Side-chain changes in a minibinder against an AbiV family protein

The starting design is a 91-residue minibinder that lays two helices against a largely helical patch of its target, an AbiV family abortive infection protein from Actinomycetes. Every structure and effect on binding described here comes from computation, not experiment.

Target sequence: MIDDDLSALRSQMCHLSADWLADAGDSLWVSAWVTQDDDVEAVALVTQMVGQLGQEAAGAFDRQRWYAATALTRQIVEVHYLMAVFRDDASQRGRWLSASTNRIEKSFRPGQMRKAGRFRLSEYKQHCSWGGHPNPSARWLLPNHTGKVDPSIFVADLGMHLMETVDLLGAVLQTIPSAAGLAESLPPQGDLPDTYRRWRARDPLSGRVKTPDSPADR

Starting binder sequence: LKEDVERFRDFLQVQGGLYSRPRIILLAQFFSRKLGESAENEGDEASYRFHASVEAAVDKFARAAANANPEEVARKIDQLAEDLKEVLRRA

In the binder's first helix, Phe8 and Phe11 cover a hydrophobic surface formed by target Val30, Trp33 and Val34. In the second, Phe30 lies between the target segments bearing Ser27 and Leu182, while binder Arg23 forms salt bridges with target Asp23 and Asp26. This design is the initial reference, the running best on which each trial is built and judged.

Predicted affinity after F11L, the first trial, stands far below that of the reference. Binder Phe11 rests against target Val30 and Trp33, and the leucine variant cannot be placed reliably. A smaller, nonaromatic side chain probably covers this surface less well.

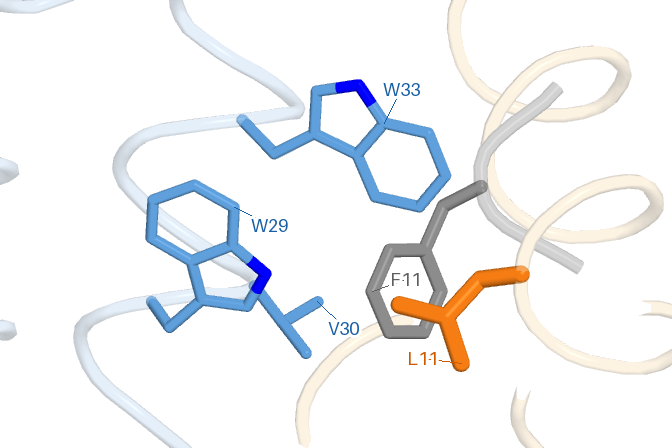
F11L is shown near target Trp29, Val30 and Trp33, with the old side chain gray, the new one orange and target residues blue. These views use one predicted model apiece and draw its polar contacts as dashes; the discussion ignores those that don't recur across predictions.

With D4L in place, the target is predicted to be engaged far better. Both side chains touch target Val34 from the first helix, but leucine plausibly suits this nonpolar neighbour because it has no charge to strip of water. Elsewhere, binder Arg7 gains a hydrogen bond to target Gln36, while binder Arg23 loses one to the backbone of target Ala22. This variant becomes the reference.

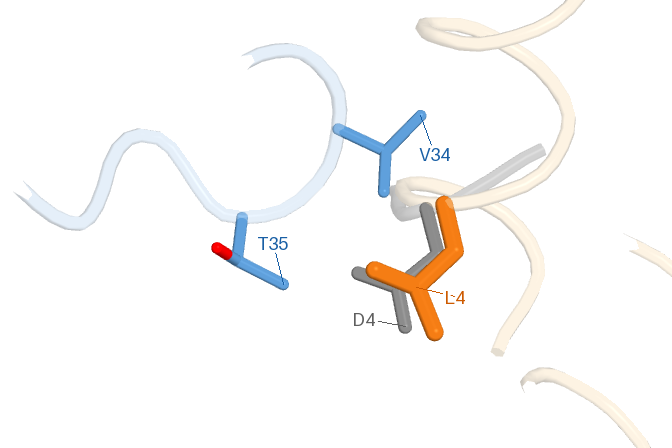
D4L is shown with target Val34 and Thr35.

The computed affinity conferred by F31Y trails that of the reference by a wide margin. Binder Phe31, in the second helix, meets target Val34, whereas the variant has no dependable bound arrangement. The added hydroxyl may be costly in these nonpolar surroundings.

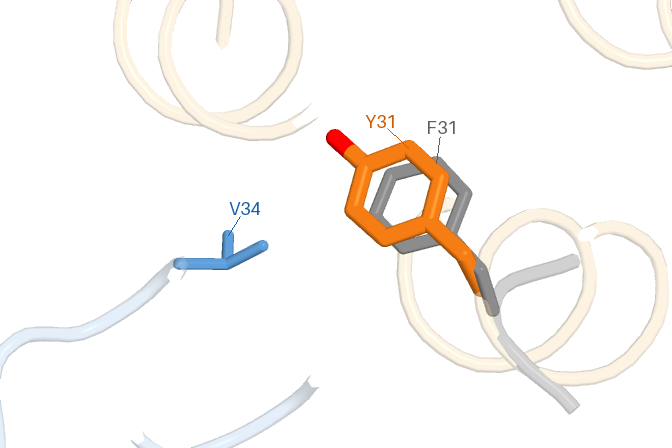
F31Y is shown with target Val34.

For F30M, the prediction is greatly weakened binding. Binder Phe30 reaches target Ser27, Val30, Ser31, Leu182, Ser185 and Leu186, of which methionine retains only Ser27. A slender, flexible chain seems unable to bridge the two target segments as the ring does.

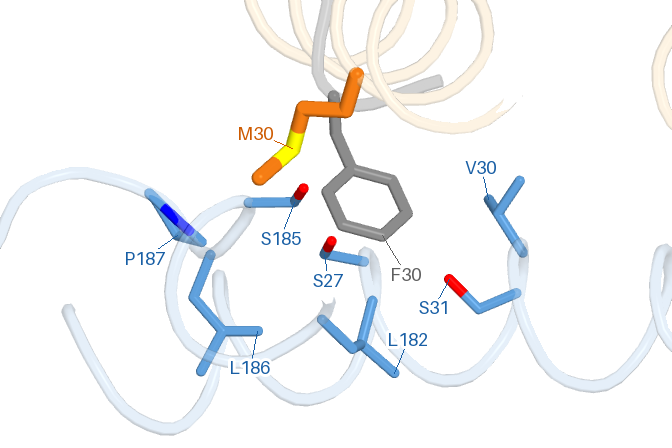
F30M is shown among target Ser27, Val30, Leu182 and Leu186.

There is reason to expect that F30R makes binding much weaker. The same broad contact gives way to an uncertain placement, presumably because arginine brings charge into a partly hydrophobic site.

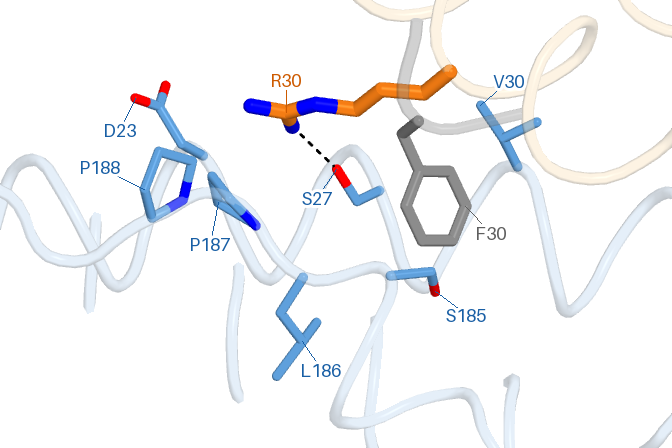
F30R is shown with target Asp23, Ser27, Val30 and Leu186.

Modelled affinity after F11L, now made on the design carrying Leu4, stands far below that of the reference. Leucine here keeps the contacts with target Val30 and Trp33, although binder Val14 loses its hold on that tryptophan. Touching the same partners apparently does not reproduce the fit of an aromatic ring.

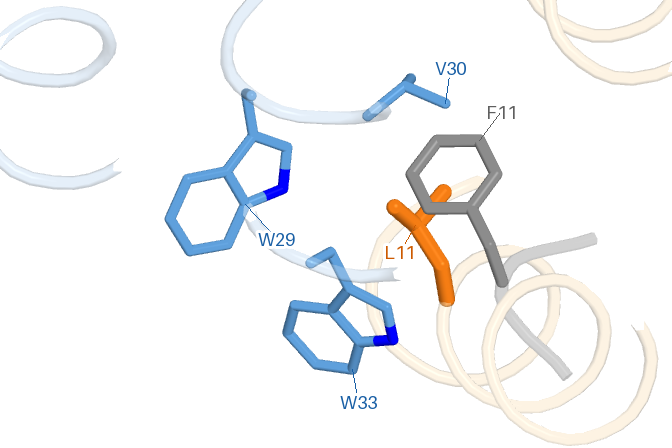
F11L is shown with target Trp29, Val30 and Trp33.

With R7N and E37S in place, predicted engagement is far worse. In the reference, binder Arg7 hydrogen bonds to target Trp33 and Gln36, and binder Glu37 to target Ser185. The shorter side chains may lack the necessary reach, but the variant's placement is uncertain and the trial does not separate the two changes.

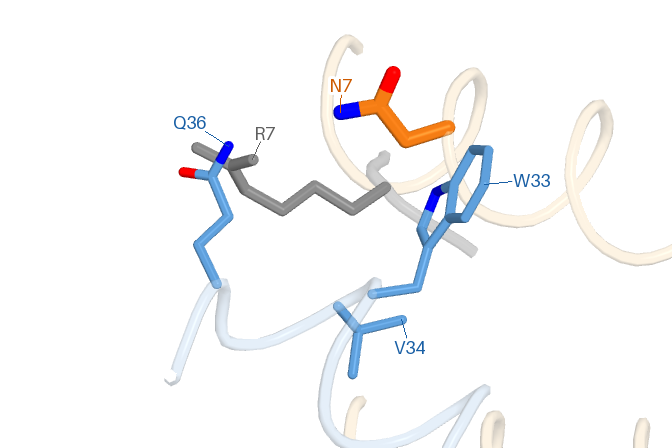
R7N is laid onto the earlier design's pose beside target Trp33, Val34 and Gln36.

The expected affinity conferred by D10W falls far short of the reference. Binder Asp10, in the first helix, only grazes target Trp33, while tryptophan settles against it, and binder Arg23 loses its packing against target Asp23. These contacts do not readily explain so large a loss.

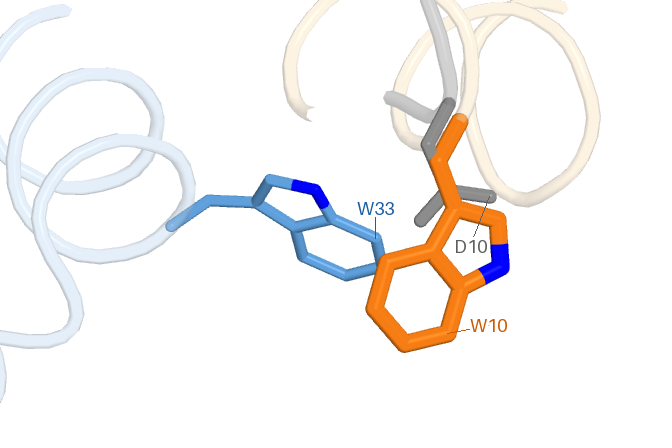
D10W is shown with target Trp33.

For F11P together with K34M, binding is predicted to be greatly weakened. Binder Phe11 covers target Val30 and Trp33, and binder Lys34 meets target Ser31 and Val34, but no reliable complex emerges for the variant. Proline removes the aromatic ring and may distort the first helix, although methionine's share is unknown.

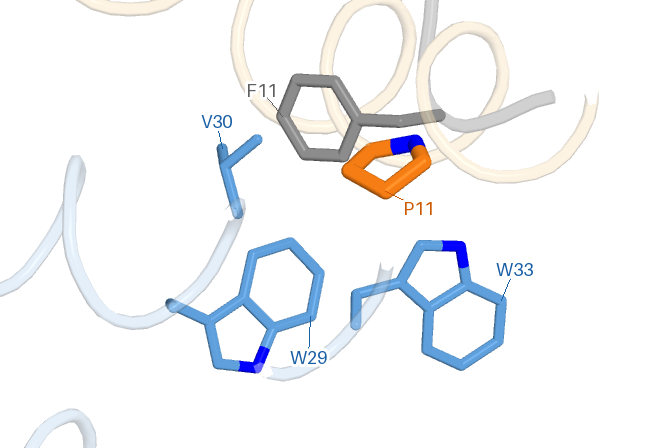
F11P is shown with target Trp29, Val30 and Trp33.

There is reason to expect that E37V makes binding stronger. This second-helix position exchanges a hydrogen bond to target Ser185 for packing against target Gly181, and binder Leu4 now also reaches target Thr35. A compact nonpolar group may fit well against glycine, which leaves its backbone accessible. E37V joins D4L in the reference.

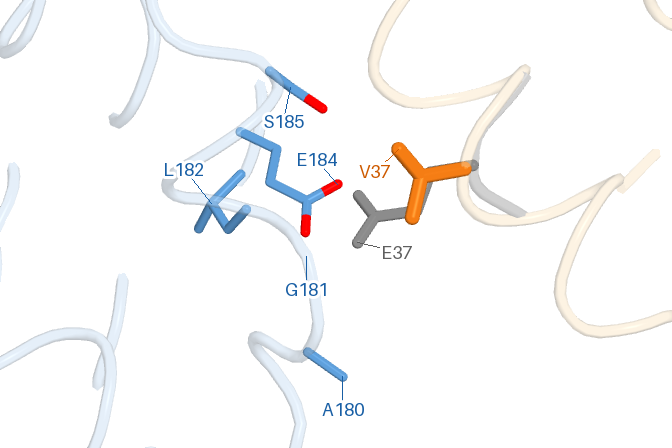
E37V is shown with target Gly181, Glu184 and Ser185.

Predicted affinity after L4F and F30Y stands far below that of the reference. Binder position 4 keeps target Thr35 but loses Val34, while binder Tyr30 gives up the phenylalanine's partners for target Pro187 alone. Either enlarged side chain could be a poor fit.

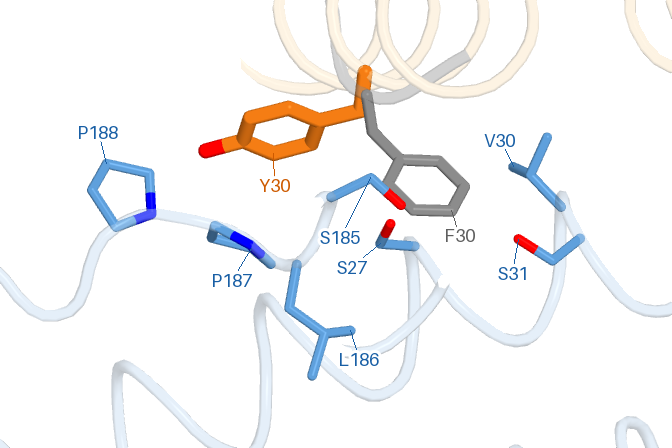
F30Y is shown with target Ser27, Val30, Leu186 and Pro187.

With R7S in place, the target is engaged worse in the model. Serine preserves the backbone hydrogen bond to target Trp33 and the packing against Val34, but loses arginine's hydrogen bonds to the target's Gln36 and Val34 backbone. It is probably too short to span these partners.

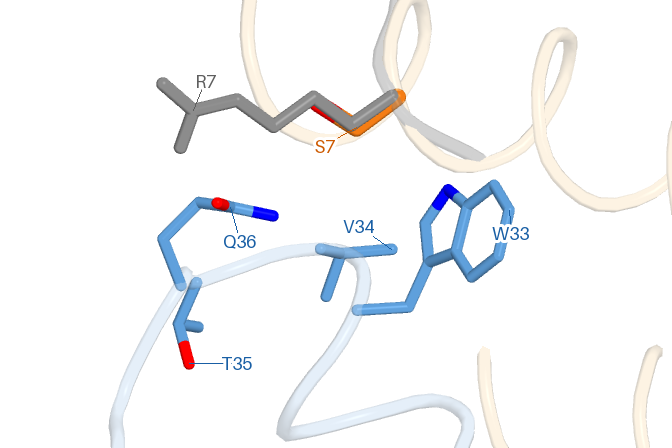
R7S is shown with target Trp33, Val34 and Gln36.

The computed affinity conferred by R7N alone trails that of the reference. Asparagine retains the hydrogen bonds to target Trp33 and the Val34 backbone, yet, like serine, it misses target Gln36. Their shared loss suggests that arginine's reach to this loop matters.

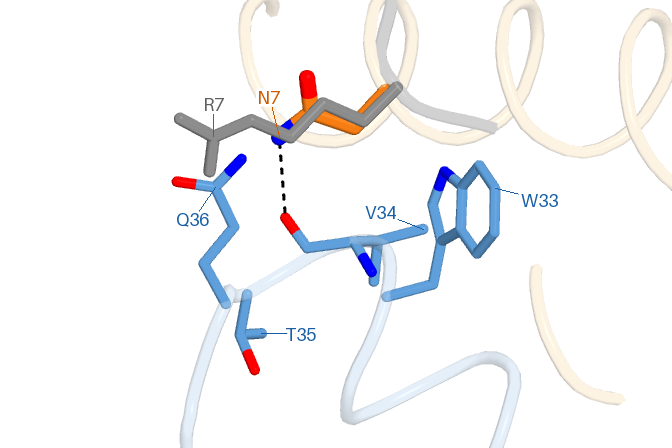
R7N is shown with target Trp33, Val34 and Gln36.

For Q15W, the prediction is much weaker binding. Binder Gln15, in the first helix, hydrogen bonds to target Trp29 and lies against Trp33. Tryptophan touches both rings but forfeits the bond, so added bulk seems a poor substitute for a well-placed polar group.

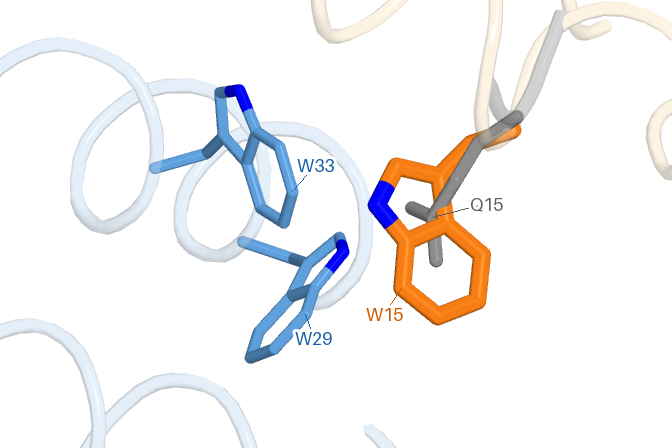
Q15W is shown with target Trp29 and Trp33.

There is reason to expect that F8R makes binding far weaker. Binder Phe8 lies across target Val30 and Val34, and the arginine variant finds no convincing placement. The valines offer nothing to offset a buried charge, which is a likely cause.

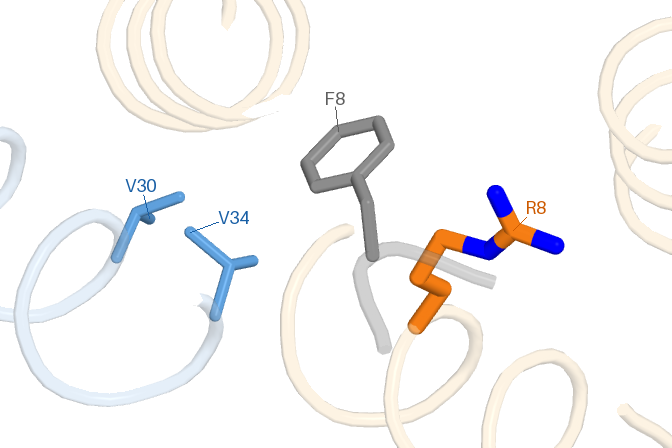
F8R is laid onto the earlier design's pose beside target Val30 and Val34.

Predicted affinity after R23K and K34F stands above that of the reference. Binder Lys23 preserves the salt bridges to target Asp23 and Asp26. Further along the second helix, binder Phe34 contacts target Val34, Thr35 and Leu182, where lysine met Ser31 and Val34. The ring plausibly extends the hydrophobic interface, but neither change is tested alone. Both enter the reference.

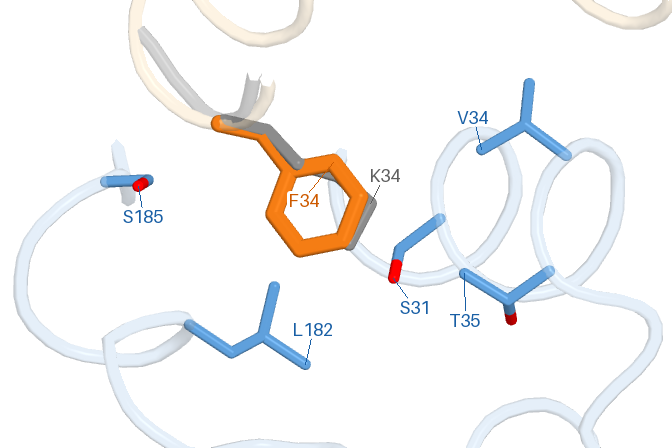
K34F is shown with target Ser31, Val34, Thr35 and Leu182.

With F8S and L26M in place, predicted engagement is far worse. Binder Ser8 loses target Val30 and scarcely reaches Val34, from which binder Phe31 also withdraws. In the second helix, Met26 keeps leucine's contact with target Asp23 but not Pro187. Uncovering the valines is a plausible cause, though either change may contribute.

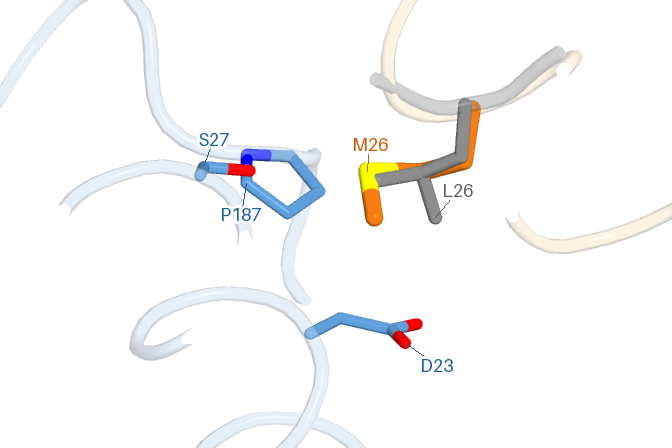
L26M is shown with target Asp23, Ser27 and Pro187.

The best design overall carries D4L, R23K, K34F and E37V. Its interface is modelled with confidence, and its predicted binding is far better than that of the starting design.

Final binder sequence: LKELVERFRDFLQVQGGLYSRPKIILLAQFFSRFLGVSAENEGDEASYRFHASVEAAVDKFARAAANANPEEVARKIDQLAEDLKEVLRRA

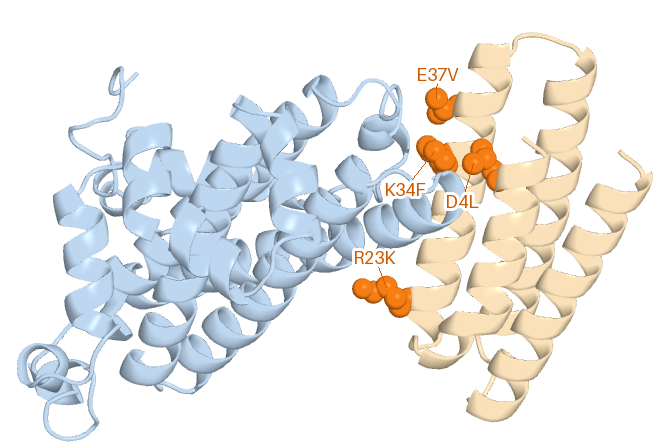
The final complex is shown with the target pale blue, the binder pale orange and side chains that differ from the start as orange spheres.

The predictions favor a binder that covers target Val30, Trp33 and Val34 with nonpolar side chains: leucine at binder position 4 and phenylalanine at 8, 11 and 31, with another phenylalanine at 30 bridging to target Leu182 and Leu186. Around this core they favor a long hydrogen-bond donor at 7, glutamine at 15 for target Trp29, and a compact valine at 37. Lysine at 23, facing the target's aspartates, and phenylalanine at 34 are favored as a pair. They disfavor shrinking the core rings, introducing charge or hydroxyl groups among them, shortening binder Arg7, and placing tryptophan at 10 or 15, even where it adds contact.